Designing a Minibinder for a Bacterial DUF234 Domain-Containing Protein

The target is a bacterial DUF234 domain-containing protein: MPVTESQPHKSRRGLYRLRDHFFRFWFRFVHPNRSLLERGGGQAALEGLVAPQFDLFTGPVFEEVCCQFLWRLGLRGELPFVPLRVGGWWQANEEIDLVAVGQDAALLAECKWSRRPVGLDILRDLEHKASLASREMDGRSIFFGLCARSCFTPQVEEEAAQRDDLFLFDLPRIIEG

The starting design is: DIRRDFLIFLRMLRFLLGDRSDEVRDPFDMDRDLFLPGAGSSRRYSADDIDDFFDRFRRFFRR

Predicted structure:
Amino acid sequence: MPVTESQPHKSRRGLYRLRDHFFRFWFRFVHPNRSLLERGGGQAALEGLVAPQFDLFTGPVFEEVCCQFLWRLGLRGELPFVPLRVGGWWQANEEIDLVAVGQDAALLAECKWSRRPVGLDILRDLEHKASLASREMDGRSIFFGLCARSCFTPQVEEEAAQRDDLFLFDLPRIIEG
Amino acid sequence: DIRRDFLIFLRMLRFLLGDRSDEVRDPFDMDRDLFLPGAGSSRRYSADDIDDFFDRFRRFFRR
Repeated sequence: MPVTESQPHKSRRGLYRLRDHFFRFWFRFVHPNRSLLERGGGQAALEGLVAPQFDLFTGPVFEEVCCQFLWRLGLRGELPFVPLRVGGWWQANEEIDLVAVGQDAALLAECKWSRRPVGLDILRDLEHKASLASREMDGRSIFFGLCARSCFTPQVEEEAAQRDDLFLFDLPRIIEG
Repeated sequence: DIRRDFLIFLRMLRFLLGDRSDEVRDPFDMDRDLFLPGAGSSRRYSADDIDDFFDRFRRFFRR
């Protein structure tokens, strides 16, 4: 359900979502391989069974972490506005990982769980999606965010330094914030 | 290195636990016996129960 639709979720659902990710991991990787793991085969399981699919598995976890991070930033006054809703946005064949919607502003963010640095192509794609979502933004001031597992290319960092509507969040900042 | 990635994953799960403020009773009915046979089921999880679960989970993978 897009974040632009109503249904504010209360903070008590955070434990519910944590449980879902934990048990997703458990039933995908741990439960089916109990015999191996009980015999001390944890390293073999990590390398052979978990590693090939772990980036794909972890992406949704990272998105949820980024969502809670944006809430924390907004409530601490570290965003240009206080968000009233944070969640995903989608329309037809397009989606934005996170949209934080305030009264007179919104922040649109992409969350990249990738070992590659986040480059300008990701930023330009996000900006294009913002133009597609402009009707639902209803005249709000638009800000952009990039949340990265790894880092950003020098070009993205230079652009962020020259504009005040683009926020870069790397993994240490997100986890420690 | 998958081991490092896994530790980061566990750190993210702890992040999703939220801070130490307001204890919110989690209404999930997940059976803890999947990890420790004989532990009660259908109880409400507390933050301490979840931390204990993660600690056992981490130890299980470090062996």

All structures and binding effects described here are computed by a model, and experiments might show something different.

The first step makes the replacements F9Q/L16I in the binder, and predicted affinity falls. In the starting design, Phe9 of the first helix lies against target Phe25, Phe54, Phe57 and Val61, while Leu16 meets target Leu18, Glu64 and Val65. The variant cannot be placed reliably on the target. Polar glutamine seems a poor substitute among aromatic rings, but either replacement could be responsible. The starting design remains the incumbent, the best design so far.

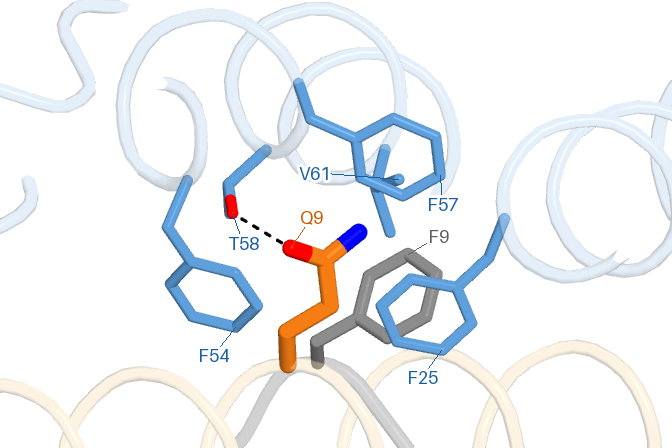
F9Q beside target Phe25, Phe54, Phe57 and Val61, with the old side chain in gray, the new one in orange and target residues in blue. These views use one predicted model apiece and draw its polar contacts as dashes; the text goes by what most predictions agree on, which may be fewer bonds.

Step 2 tries F9S alone, and predicted affinity falls. No dependable binding geometry emerges. Serine is small and polar, so it probably leaves unfilled the hydrophobic space that the ring occupies. A change at binder position 9 is thus enough to do harm.

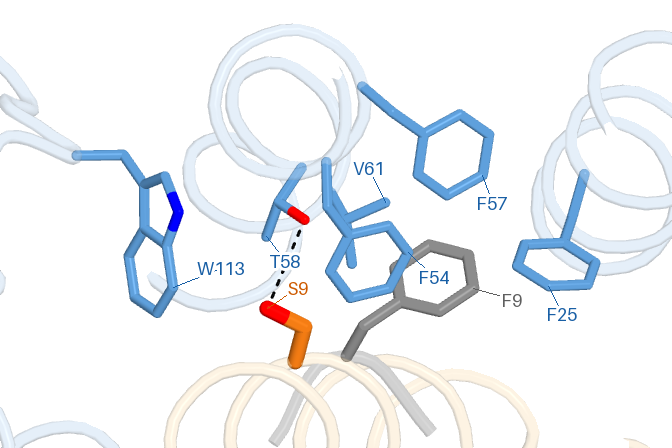
F9S with target Phe25, Phe54, Phe57, Val61 and Trp113.

With F9A in step 3, predicted affinity again falls, and the placement is uncertain. Alanine is nonpolar and favors helices, so unwanted polarity cannot be the whole explanation at this position. The likelier lesson is that the site needs the bulk of the ring.

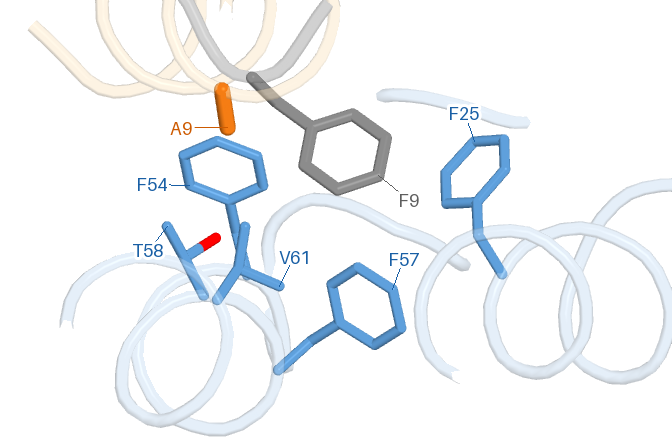
F9A among target Phe25, Phe54, Phe57 and Val61.

Step 4 introduces R3K, and predicted affinity is about unchanged. Binder Arg3 only grazes target Gln43 and Leu46, and lysine preserves its positive charge. The variant's placement is uncertain, however, so the new contacts cannot be described. The incumbent keeps arginine.

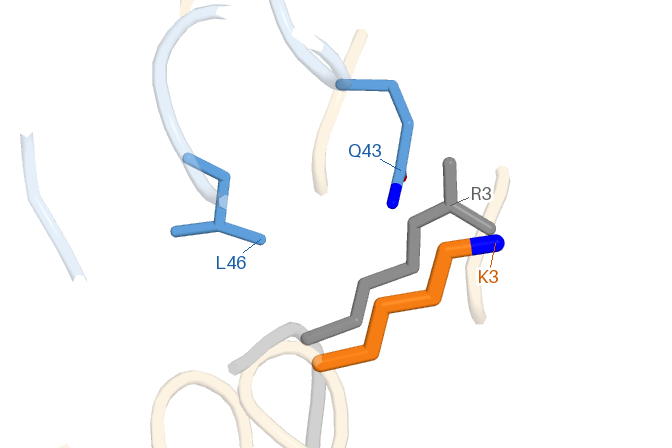
R3K near target Gln43 and Leu46.

Step 5 combines I2R/F60V, and predicted affinity falls. Ile2, at the start of the first helix, rests against target Leu46, Glu47, Ala51 and Phe54, and Phe60 in the third helix covers target Leu37. The variant has no trustworthy orientation. Putting a charge into a largely nonpolar site and shrinking an aromatic contact could each be costly, and this step cannot separate them.

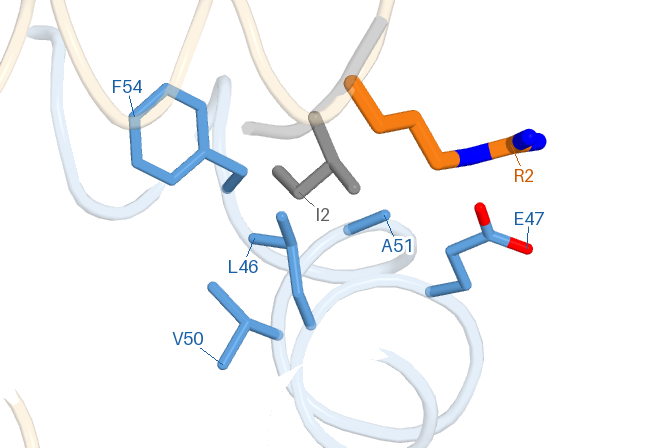
I2R with target Leu46, Glu47, Val50, Ala51 and Phe54.

For F9T/L16Q in step 6, predicted affinity falls, again without a well-defined complex. Threonine lacks the reach of binder Phe9, and glutamine puts a polar amide where binder Leu16 meets target Leu18 and Val65. Because losing Phe9 is harmful by itself, the result says little about position 16.

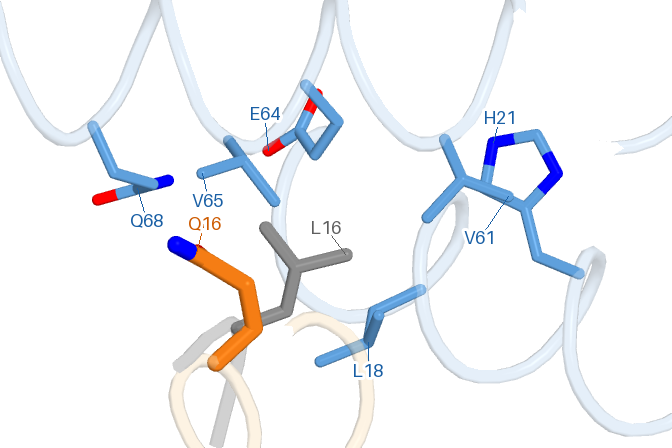
L16Q with target Leu18, His21, Val61, Glu64, Val65 and Gln68.

Step 7 places F35K in the binder's second helix, and predicted affinity holds about level. Neither phenylalanine nor lysine makes a lasting contact with the target. Even a switch from aromatic to charged can pass unnoticed at a position that is not engaged.

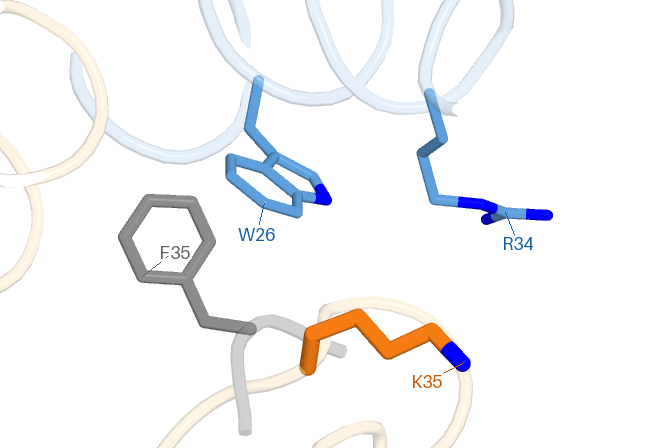
F35K with target Trp26 and Arg34.

F35W follows in step 8, with little change in predicted affinity. The larger ring also finds no consistent partner, which suggests that added hydrophobic surface is of no use without a target surface to meet it. The starting design is still the incumbent.

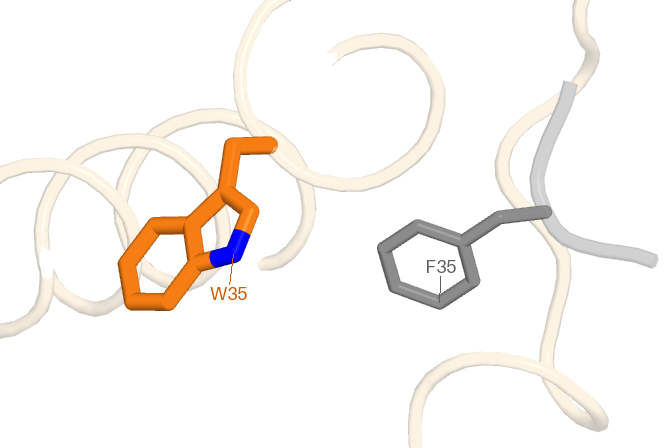
F35W, with the old binder overlaid on the new pose and no target residue near enough to be drawn.

Step 9 pairs L17A/V24F, and predicted affinity rises. Leu17 in the first helix lies against target Leu15 and Leu18, whereas alanine only brushes Leu18. In the second helix, Val24 scarcely reaches target Leu15, whereas phenylalanine settles against target Leu18 and Phe22. The binder shifts, and its Arg20 now meets target Leu15. One reading is that the smaller residue makes room for the larger one on the same hydrophobic patch, though neither is tested alone. Both replacements enter the incumbent.

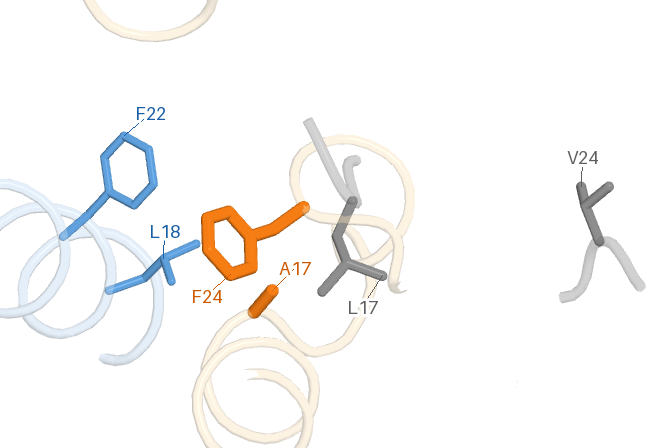
V24F and L17A with target Leu18 and Phe22, the old binder overlaid on the new pose.

In step 10, F6P/F35L, predicted affinity falls sharply. Binder Phe6 contacts target Phe25 and Leu46, and in the shifted incumbent binder Phe35 now reaches target Leu171, Pro172 and Ile175. The variant cannot be positioned with confidence. Proline removes a ring and lacks the backbone NH needed for helical hydrogen bonding, making it the natural suspect, although the change at position 35 may contribute.

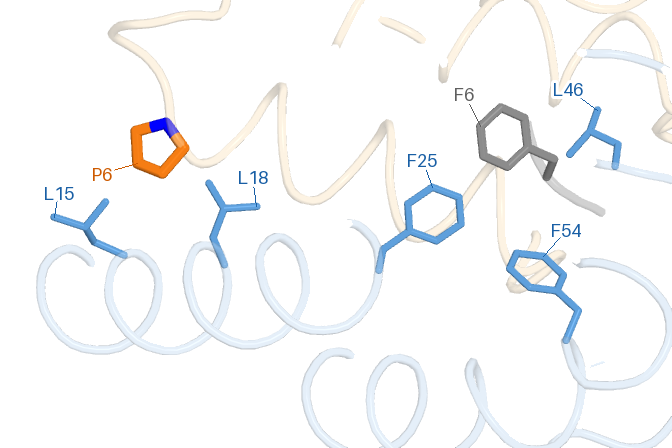
F6P with target Leu15, Leu18, Phe25, Leu46 and Phe54, the variant overlaid on the earlier design's pose.

Step 11 makes the single replacement D31L, and predicted affinity rises greatly. Asp31 in the second helix has no stable partner on the target, but leucine nestles against target Phe22, Phe25 and Trp26. These rings offer good nonpolar contact to an aliphatic side chain and little to compensate a carboxylate for losing water.

The binder moves again. Its Ile8 gains target Leu171, and its Leu16 and Phe28 gain target Leu18. Contacts are lost between binder Leu16 and target Gln68, binder Ile50 and target Leu46, and binder Asp51 and target Gly40. The benefit may therefore come from the new orientation as well as from the leucine's own contacts. This variant becomes the incumbent.

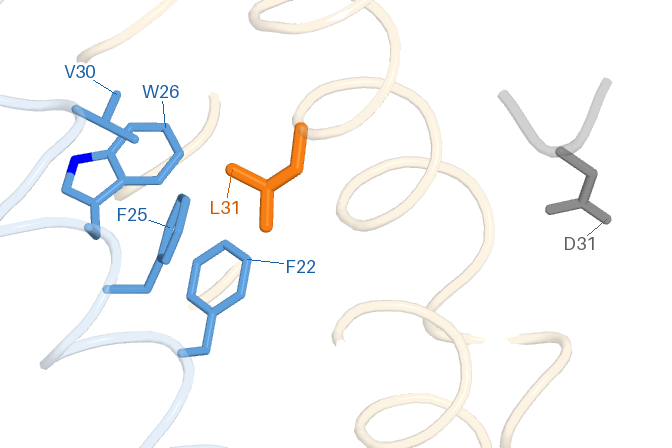
D31L with target Phe22, Phe25, Trp26 and Val30, the old binder overlaid on the new pose.

Step 12 tries L31E, and predicted affinity falls steeply. Glutamate holds none of the leucine's contacts with the aromatic patch. As the binder shifts, its Leu16 and Phe28 leave target Leu18 and its Phe35 leaves target Phe25. New contacts do not compensate, among them a hydrogen bond from binder Arg3 to target Gln43. Both acidic residues fare much worse than leucine, supporting the inference that this site wants a nonpolar side chain. Leu31 stays.

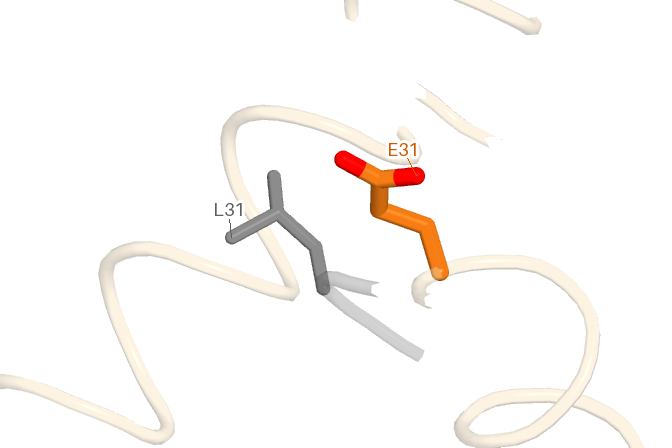
L31E, with the old binder overlaid on the new pose and no target residue within drawing range.

With P27T/A47I in step 13, predicted affinity rises. Thr27 in the second helix touches target Phe22, as proline does before it. In the third helix, Ile47 keeps alanine's backbone hydrogen bond to target Glu38 and adds side-chain contact with target Arg34 and Glu38, whose aliphatic portions can accommodate a nonpolar neighbor. Binder Phe57 also gains target Arg19, and binder Phe61 gains target Tyr16. Added contact, a backbone freed of proline, or both could explain the improvement. The pair is carried forward.

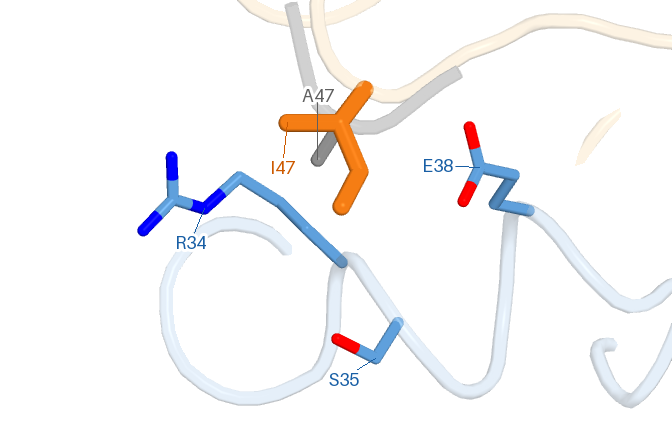
A47I with target Arg34, Ser35 and Glu38.

Step 14 tests R3D/S46T, and predicted affinity stays much the same. Where binder Arg3 makes only glancing contact, aspartate forms a hydrogen bond to target Gln43 but sits near the like charge of target Glu47. Binder Arg20 also approaches target Arg12, another like-charged pairing, so gains and penalties may cancel. Loop residue 46 of the binder just skims target Glu38 as either serine or threonine. Neither replacement is kept.

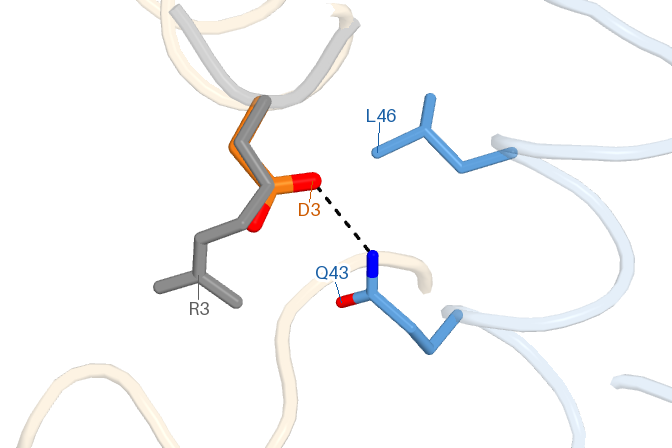
R3D near target Gln43 and Leu46.

F6L/M30V in step 15 leaves predicted affinity roughly where it is. Leu6 preserves the phenylalanine's contacts with target Phe25 and Leu46, suggesting that this position need not be aromatic. The shorter Val30 loses methionine's contact with target Trp26, but binder Leu34 takes up contact with that ring. Other contacts are exchanged at the margins with no net benefit, and the incumbent stands.

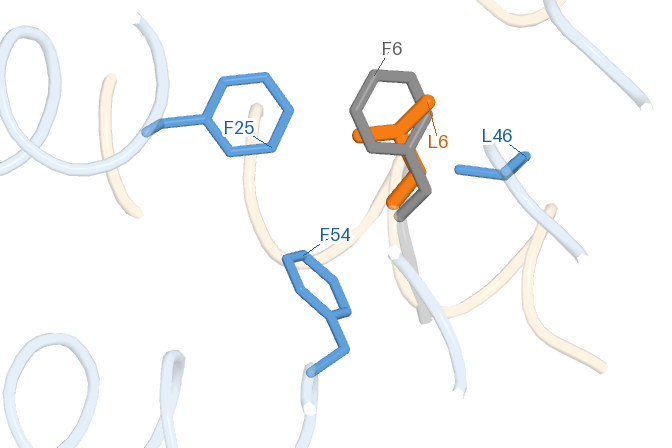
F6L with target Phe25, Leu46 and Phe54.

Step 16 reverses a charge with R4E, and predicted affinity hardly moves. Binder Arg4 has no persistent contact, and glutamate only just reaches target Arg115, although binder Asp1 gains a backbone hydrogen bond to that residue. An opposite charge nearby might be expected to help, but so marginal an encounter apparently adds little. Arg4 is retained.

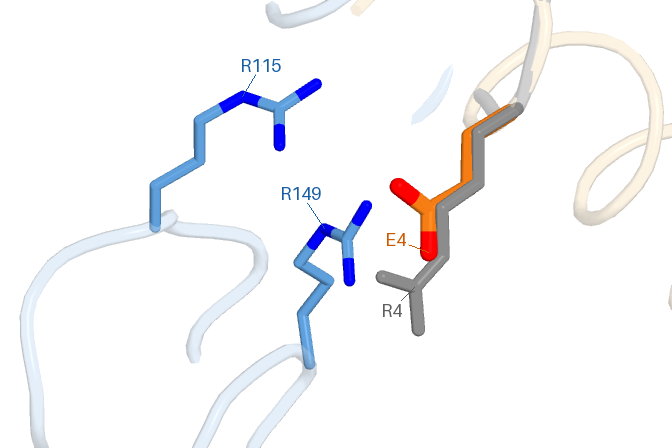
R4E near target Arg115 and Arg149.

Step 17 introduces L13W/L34R, and predicted affinity falls by a wide margin. Leu13 in the first helix contacts target Leu18, and tryptophan extends to target Phe22 and Phe25 as well. Leu34 in the second helix lies against target Leu37, whereas arginine merely grazes target Gly42. Meanwhile binder Phe24 loses target Leu18, binder Leu31 loses target Phe25, and binder Phe35 loses target Phe29. The tryptophan may crowd the second helix away from the patch, or the arginine may cost that helix a nonpolar support. The pair is discarded.

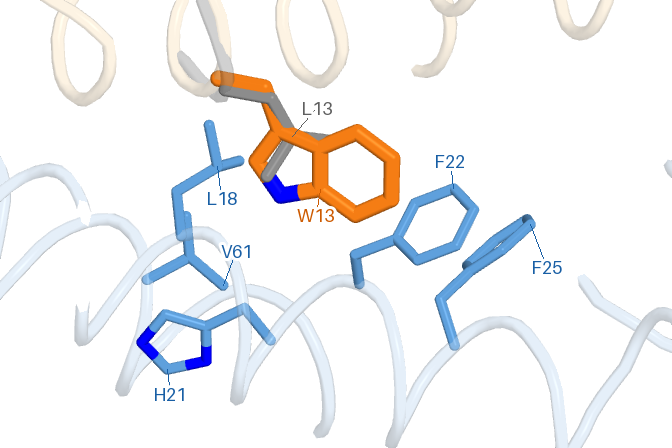
L13W with target Leu18, His21, Phe22, Phe25 and Val61.

The best design overall is the incumbent from step 13, carrying L17A/V24F/P27T/D31L/A47I. Its predicted affinity is far above that of the starting design, and its interface is modelled with confidence.

Its sequence is: DIRRDFLIFLRMLRFLAGDRSDEFRDTFDMLRDLFLPGAGSSRRYSIDDIDDFFDRFRRFFRR

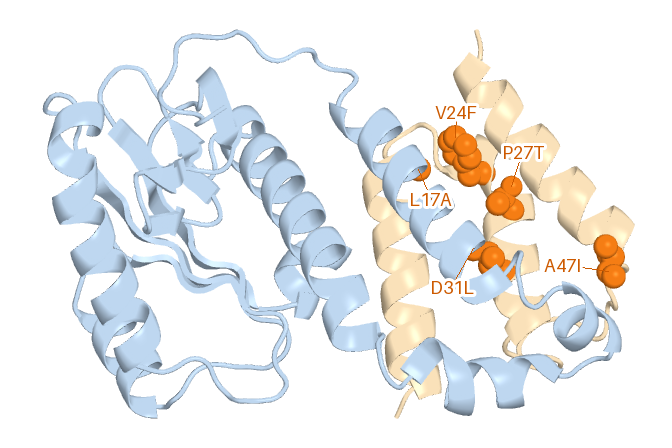
The whole final complex, with the target in pale blue, the binder in pale orange and side chains that differ from the start as orange spheres.

The predictions favor a binder that covers this target's broad hydrophobic surface with well-fitted nonpolar side chains. The clearest preferences are phenylalanine at binder position 9, against target Phe25, Phe54, Phe57 and Val61, and leucine at position 31, against target Phe22, Phe25 and Trp26. Position 6 appears to accept phenylalanine or leucine. Phe24 with Ala17, and Ile47 with Thr27, are favored as pairs.

Other positions carry the modelled interface, though their individual worth is not established. In the binder's first helix, nonpolar Ile2, Met12, Phe15 and Leu16 make extensive contact, and acidic Asp5 forms salt bridges with target Arg115 and Arg149. In the third helix, the rings of Phe54, Phe57 and Phe61 cover the target from Leu15 to Phe27, and Asp51 pairs with target Arg34. Binder Phe35, idle at first, ends up against target Phe25, Phe29, Val30 and Leu46, so its early tolerance should not be assumed to persist.

The predictions argue against small or polar residues at binder position 9 and acidic residues at position 31. With less certainty, because they are tried only in pairs, they also disfavor proline at position 6, arginine at 2 or 34, valine at 60 and tryptophan at 13. Charge reversals at peripheral positions 3 and 4 bring no evident predicted gain.